# Side-chain changes at the interface of a nanobody and a winged helix-turn-helix protein

## The starting design

The starting design was a 118-residue nanobody (VHH) modelled against a winged helix-turn-helix domain-containing protein from Bacillota. The target sequence may represent a single domain of that protein.

Target sequence: MMNLNRNNTHIRRTPVPTDLLLNPHLSNDAKAAAAILYTYDDSRWSLAEMAAGLHTTEEKLSEIFSVLNEWGYLNIHFEDGVSVLMLL

Starting design: EVQLVESGGGLVQPGGSLTLSCAASGFTKNPLHMAWYRQAPGKKRELVAGILVPGITEYMDSVKGRFTISRDNAKNSVYLQMNSLRAEDTAVYYCAAGVTLTLVPDYWGQGTLVTVSS

The predicted pose of the binder on its target:
């Protein structure tokens, strides 16, 4: 039995859907990219910056976004006259 | 300096087609999100279509099935193919680009006029 102890210090944390992290059809890079998206730190993340942070290319990152979209984890919705990024 | 330049607007009859183009320059990297907005006389500017990297698109309901947004990252350009045009599509169309996950545009073009009239 493995027991995991979480330190209650004031480290910033980002919730990510458990079923996404455990999804065996997603690559490790796709899971990492999804976790970055769940930070909602939009002021710091361009496509190029995400690719660099994941040690990958923009082309591969675009493929990752398409896979996340196929699984319903990433979409753009039109609400009240504006685009909204949807993460589920 | 970032610039977005629209082209392809004009006068067209109802039922006709136009292709709008937007050339982006001055970006060191591709923007995350590109979009087309429009503003008709006396109305507020509204989002028509958006694209987030190839394959992820969204459209306002009234243009679904008639308009197609596409993106050419090699040319740093975005296009709007407009088919089955109607009088209510008459507006100035603006290209917009954003670099953040908010999808709020950071940059805007000057606009190109589309008039749908008999």
């Amino acid at each position: 039995m493995m027991n995991l102890n979480r330190n209650n210090t004031h480290i910033r944390r980002t919730p990510v859907p458990t079923d996404l992290l455990l999804n065996p059809h997603l690559s490790n890079d796709a899971k990492a990219a999804a976790a970055i998206l769940y930070t909602y730190d939009d002021s710091r993340w361009s496509l190029a910056e995400m690719a660099a942070g994941l040690h990958t290319t923009e082309e591969k990152l675009s493929e990752i976004f398409s896979v996340l979209n196929e699984w319903g984890y990433l979409n753009i919705h039109f609400e009240d006259g504006v685009s909204v990024l949807m993460l589920l | 300096e970032v610039q977005l330049v629209e082209s392809g607007g004009g006068l067209v009859q109802p039922g006709g087609s136009l292709t709008l183009s937007c050339a982006a320059s001055g970006f060191t990297k591709n923007p995350l999100h590109m979009a087309w907005y429009r503003q008709a006389p006396g109305k507020k500017r509204e989002l028509v279509a958006g694209i987030l990297v190839p394959g992820i698109t969204e459209y306002m309901d009234s243009v679904k099935g008639r308009f197609t947004i596409s993106r050419d990252n090699a040319k740093n350009s975005v296009y709007l193919q407009m088919n089955s045009l109607r009088a209510e599509d008459t507006a100035v169309y603006y290209c917009a680009a954003g670099v953040t996950l908010t999808l709020v545009p950071d940059y805007w073009g000057q606009g190109t006029l589309v008039t749908v009239s008999s």

Residues are numbered sequentially along each chain, without an antibody numbering scheme. All structures and outcomes were computed rather than measured, with each effect judged by comparing predicted interfaces.

The nanobody lay across both helices and strands of the target. On the helical side, Lys29 of CDR1 rested against target Ala48, while Val53, Pro54 and Ile56 of CDR2 met target Leu47, Ser62 and Asn69, respectively. Binder Leu47, Leu52, Glu58 and Met60 covered the strands around target Ile76 and Phe78. In CDR3, Leu101 reached target Leu37 and Leu85, and Leu103 lay against target Ile76 and Ser83 to Leu85.

Each design was made from, and compared with, the best one so far, here called the parent.

## CDR1 at the margin of the interface

L32Y was predicted to be deleterious. Binder Leu32 had only grazed Phe65 on a target helix, and with tyrosine in its place the nanobody could not be positioned reliably. The larger, more rigid side chain may have lacked room, although no dependable structure showed this.

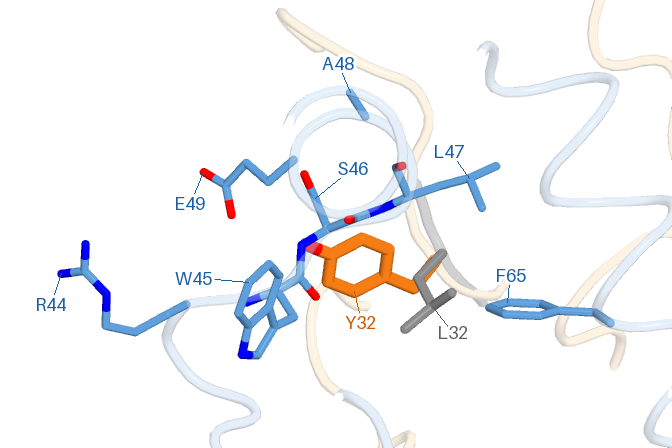
L32Y laid onto the parent's pose near target Trp45, Leu47 and Phe65, with the old side chain in gray, the new one in orange and target residues in blue. Here and below, any dashes link polar atoms that lie close in one sampled model; the description keeps to bonds found in a majority of the models.

H33R also came out behind in the prediction. Binder His33 had made marginal contact with target Ser83, whereas the arginine design had no well-defined binding mode. A long, charged side chain was plausibly hard to accommodate beside this small, neutral strand residue.

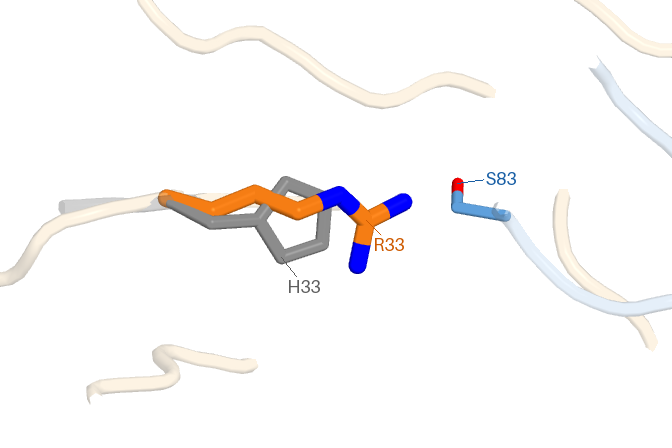
H33R superimposed on the parent's pose beside target Ser83.

The modelled interface deteriorated with H33T/T102K. In the parent, binder His33 brushed target Ser83, and Thr102 of CDR3 brushed target Asp42 and Ser83. Lysine might in principle have paired with the aspartate, but the resulting complex was too uncertain to support such a pairing, and the loss could not be assigned to either change.

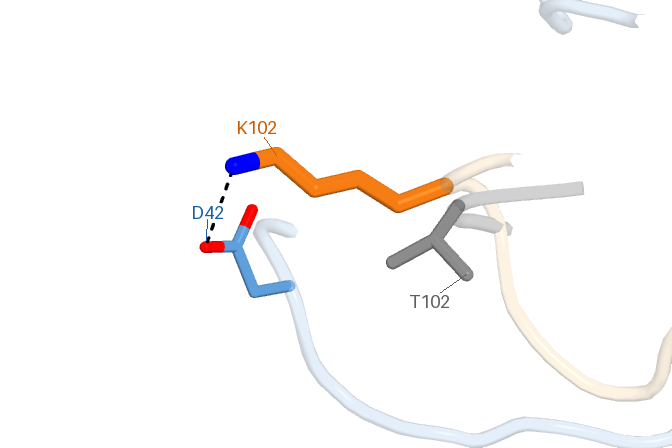
The T102K change beside target Asp42.

## The face over the target strands

E58F was predicted to be damaging. Binder Glu58 in CDR2 had lain along the target strand bearing Ile76, His77 and Phe78. An aromatic ring might seem to suit these neighbours, yet the design yielded no trustworthy arrangement of the two chains, suggesting that the site needed something smaller or more polar.

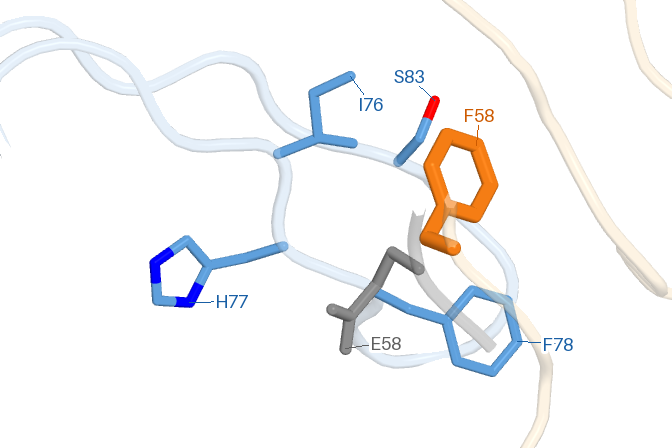
E58F with target Ile76, His77, Phe78 and Ser83.

L101F/L103S fell behind the parent in the prediction. The two binder leucines had supplied hydrophobic contact with target Leu37, Ile76, Val84 and Leu85, and without them the nanobody's placement was uncertain. Serine would have offered the strands much less nonpolar surface, but its effect was not separated from that of the phenylalanine.

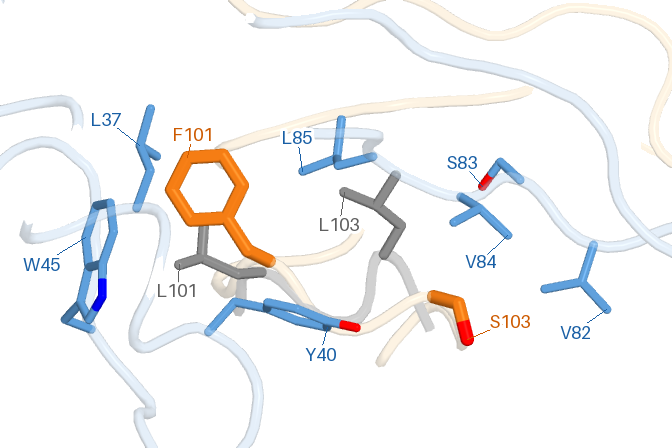
L101F/L103S among target Leu37, Tyr40, Trp45 and Val82 to Leu85.

E58D was predicted to be strongly beneficial. Binder Asp58 kept the glutamate's contacts with target Ile76, His77 and Phe78, and added hydrogen bonds to His77 and to the backbone of Phe78. Binder Met60 meanwhile lost its contact with that phenylalanine. Shortening the side chain by one methylene preserved its charge and apparently placed the carboxylate where the strand could donate hydrogen bonds, a role that phenylalanine could not have filled. This design became the parent.

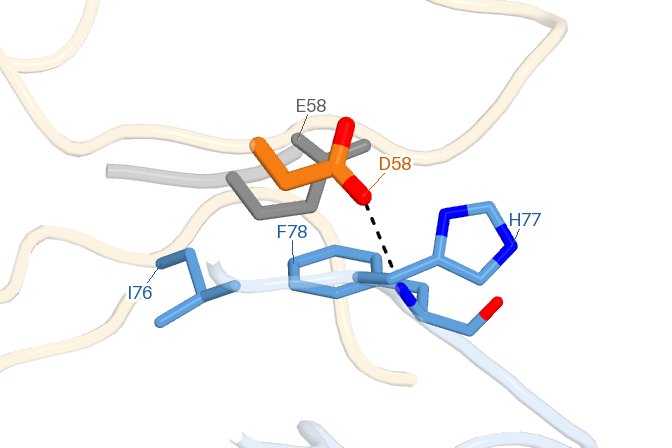
E58D against target Ile76, His77 and Phe78.

## The loops around target Phe65 and Ser43

With L32I, the modelled interface improved. In the Asp58 parent, binder Leu32 sat firmly against target Leu47 and Phe65, whereas Ile32 touched them only lightly. The gains lay elsewhere: binder Lys29 formed a salt bridge with target Glu49, binder Asn30 hydrogen-bonded to target Glu58, and binder Pro54 settled against target Ser62, although binder Ile56 left target Ile76. The β-branched residue may therefore have acted indirectly, by adjusting how CDR1 presented its polar groups. The change was carried forward alongside E58D.

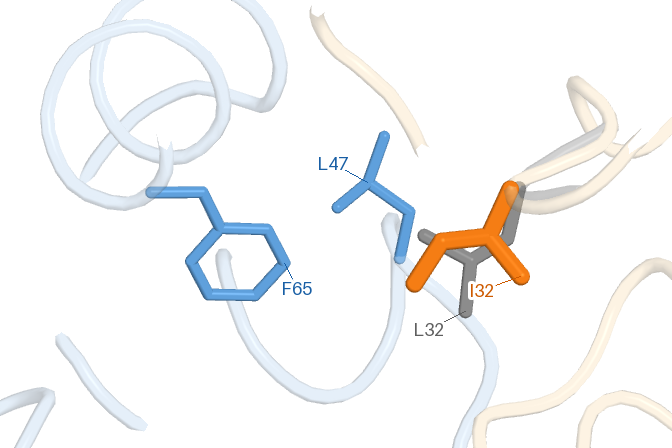
L32I beside target Leu47 and Phe65.

T102S was predicted to be neutral. Both threonine and serine at binder position 102 rested against target Ser43, so the threonine methyl group appeared to contribute little. The parent kept Thr102.

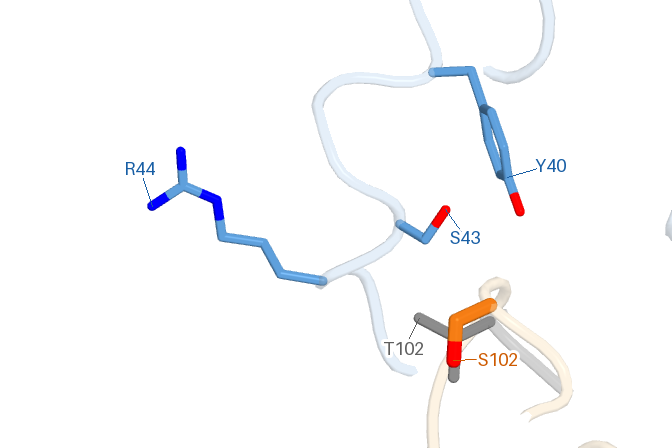
T102S near target Tyr40, Ser43 and Arg44.

The I56M design came out behind in the prediction. Binder Ile56 had contacted target Phe65, Asn69, Leu74 and Asn75, where a helix meets a strand. Methionine exchanged target Phe65 for Ile76 and kept the rest, while binder Leu101 picked up contact with the phenylalanine. This reshuffling did not clearly explain the loss, though a flexible methionine generally costs more to hold in place than an isoleucine.

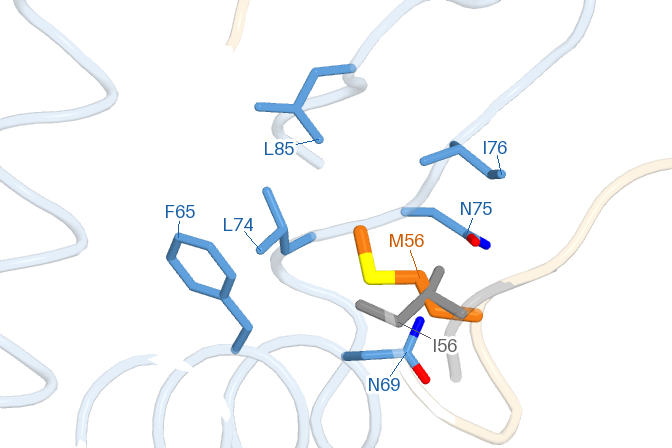
I56M among target Phe65, Asn69, Leu74, Asn75 and Ile76.

V99S was predicted to be severely deleterious. Binder Val99 had only skimmed target Trp45, Ser46 and Leu47, and serine still skimmed the first two. Binder Ile32, Leu101 and Leu103 even gained packing, so the contacts did not account for the result. One possibility is that valine supported the shape of CDR3 in a way that a small polar residue could not.

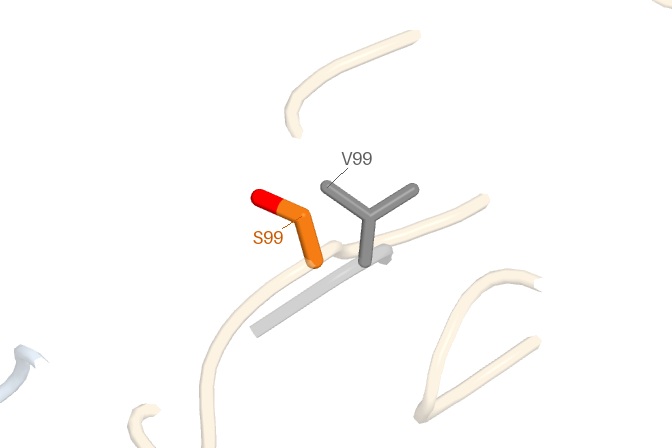
V99S, with no target residue close enough to be drawn.

## The base of CDR2

The modelled interface deteriorated sharply with G50V. Binder Gly50 had scarcely reached target Ile76 and Phe78, and valine pressed against both. Some packing was gained elsewhere, but the parent's hydrogen bond from binder His33 to target Ser83 disappeared, as did the contacts of binder Leu47 with target Gly81 and binder Ile56 with target Asn75. The added bulk probably acted as a wedge between surfaces that already fitted closely.

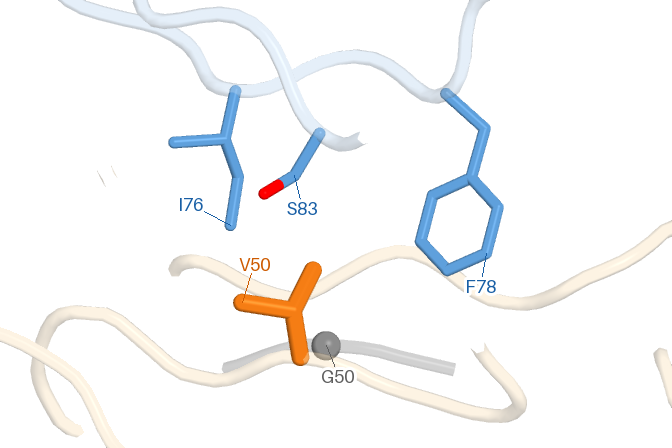
G50V facing target Ile76, Phe78 and Ser83.

## CDR3 and the target helices

T102W was predicted to be highly damaging. Binder Thr102 had lain against target Ser43, and the tryptophan design could not be placed with confidence. Together with the tolerance of serine, this suggested a position with room only for a small side chain.

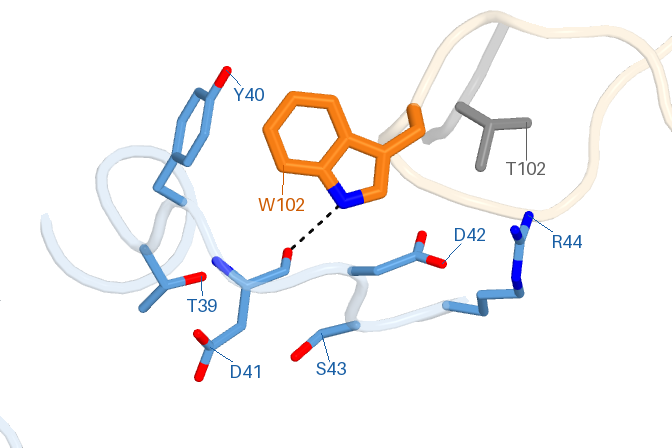
T102W beside the target segment from Thr39 to Arg44.

H33L/V99A came out far behind in the prediction. In the parent, binder His33 both packed against and hydrogen-bonded to target Ser83, while binder Val99 lay at the fringe of target Trp45 to Leu47. No reliable complex emerged once they were replaced. Leucine cannot make that side-chain hydrogen bond, and alanine, like serine before it, removed bulk from position 99. Either change or both could have been responsible.

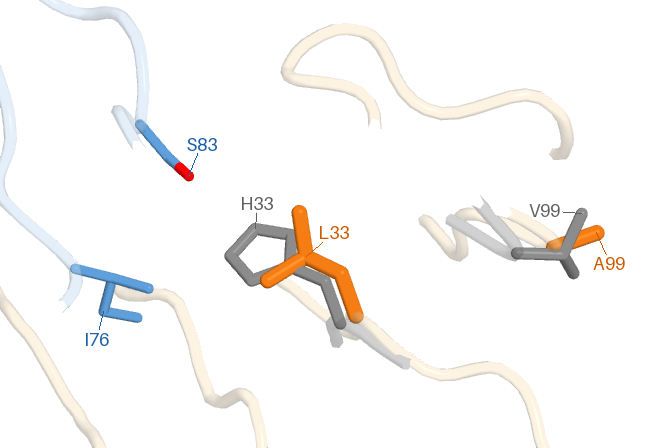
H33L/V99A with target Ile76 and Ser83.

L101F/T102R was predicted to be deleterious. Binder Leu101 had contacted target Tyr40 in this parent, and Phe101 extended that contact to target Leu37, Trp45, Leu47, Met50 and Phe65, while keeping a main-chain hydrogen bond with Trp45. At binder position 102, however, contact with target Ser43 gave way to an arginine close to target Arg44. Binder Ile32 gained packing, and binder Ile56 lost target Phe65. Repulsion between the arginines may have outweighed the added hydrophobic contact, although neither change was tested alone.

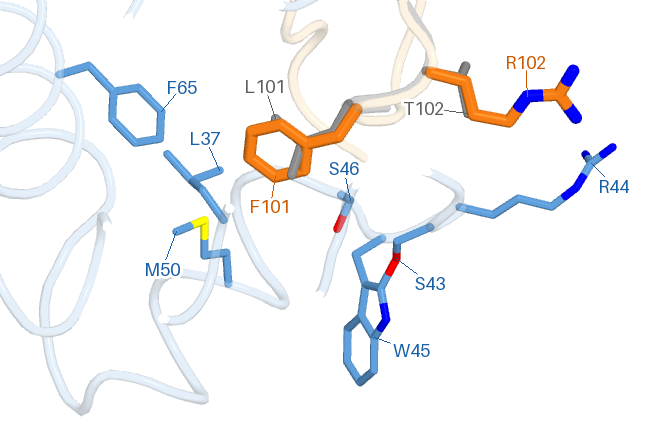
L101F/T102R among target Leu37, Ser43, Arg44, Trp45, Met50 and Phe65.

G55R/G98A was predicted to be advantageous. Neither binder glycine had made consistent contact with the target. Arg55 in CDR2 now formed a salt bridge with target Glu63 and a hydrogen bond with target Ser66, about one helical turn apart, while Ala98 in CDR3 still had no regular partner. Binder Ile32 also closed onto target Leu47, and binder Val53 onto target Phe65. The arginine offered the more visible explanation, but alanine might have helped by stiffening its loop. Both changes were carried forward.

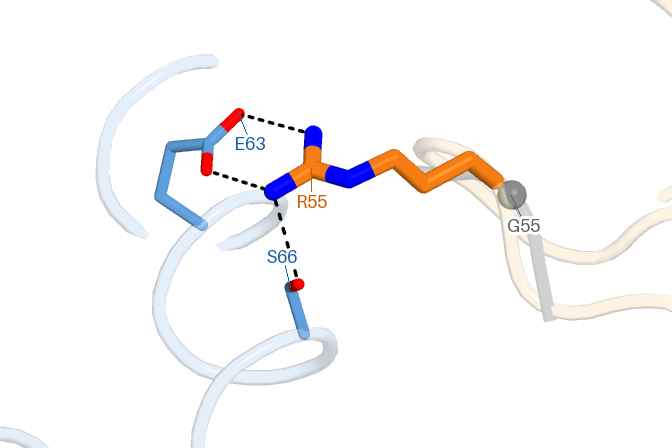
The G55R change with target Glu63 and Ser66.

N30T/L101F came out about level with the parent in the prediction. Binder Thr30 kept the asparagine's hydrogen bond to target Glu58 and added contact with target Leu47. Binder Phe101 gave up the leucine's contacts with target Leu37 and Ser43, kept Phe65, and spread over Tyr40, Trp45, Ser46, Leu47 and Met50. Its backbone stayed bonded to target Trp45 and gained a hydrogen bond to target Tyr40. These gains may have been offset by the loss of the salt bridge between binder Lys29 and target Glu49, and of contacts from binder Ile32 and Val53 to target Phe65 and Ser62, respectively. The parent was retained.

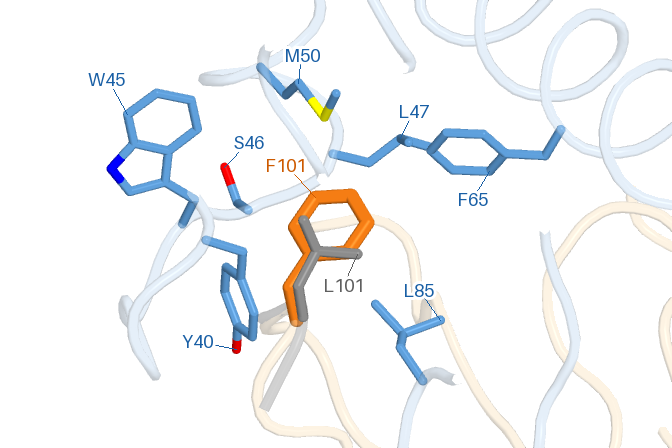
The L101F change among target Tyr40, Trp45, Ser46, Leu47, Met50 and Phe65.

## The interface as a whole

The best design carried L32I/G55R/E58D/G98A. It came out far ahead of the starting design in the prediction, and its interface was modelled with confidence.

Final design: EVQLVESGGGLVQPGGSLTLSCAASGFTKNPIHMAWYRQAPGKKRELVAGILVPRITDYMDSVKGRFTISRDNAKNSVYLQMNSLRAEDTAVYYCAAAVTLTLVPDYWGQGTLVTVSS

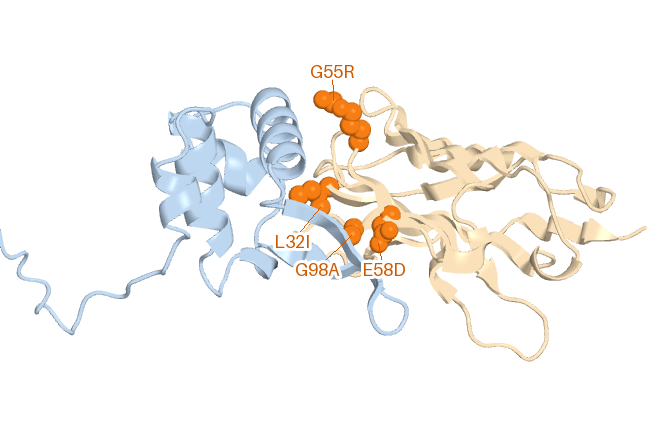
The whole final complex, with the target in pale blue, the binder in pale orange and the side chains that differ from the starting design as orange spheres.

Over the target strands, the predictions favoured a closely fitted hydrophobic surface with well-placed polar groups. Binder Leu47, Leu52, Met60 and Leu103 covered target Ile76, Phe78 and Val82 to Leu85, and binder His33 hydrogen-bonded to target Ser83. The clearest single preference was at binder position 58, where a short carboxylate did far better than a longer one and an aromatic ring did worse than either.

Along the helices, they favoured β-branched isoleucines at binder positions 32 and 56 around target Phe65, flanked by partners for the target's acidic residues: binder Lys29 for Glu49, Asn30 for Glu58 and Arg55 for Glu63. The arginine was assessed only together with Ala98. In CDR3, they favoured valine at 99, a hydrophobic residue at 101 and a small hydroxyl-bearing residue at 102, with the main chain of the last two bonded to target Trp45 and Ser43.

The predictions argued against added bulk at binder positions 32, 50 and 102, against replacing His33 or shrinking Val99, and, less certainly, against positive charge near target Arg44. Additional packing alone was a poor guide, since several designs gained it while losing an existing hydrogen bond or salt bridge and came out no better.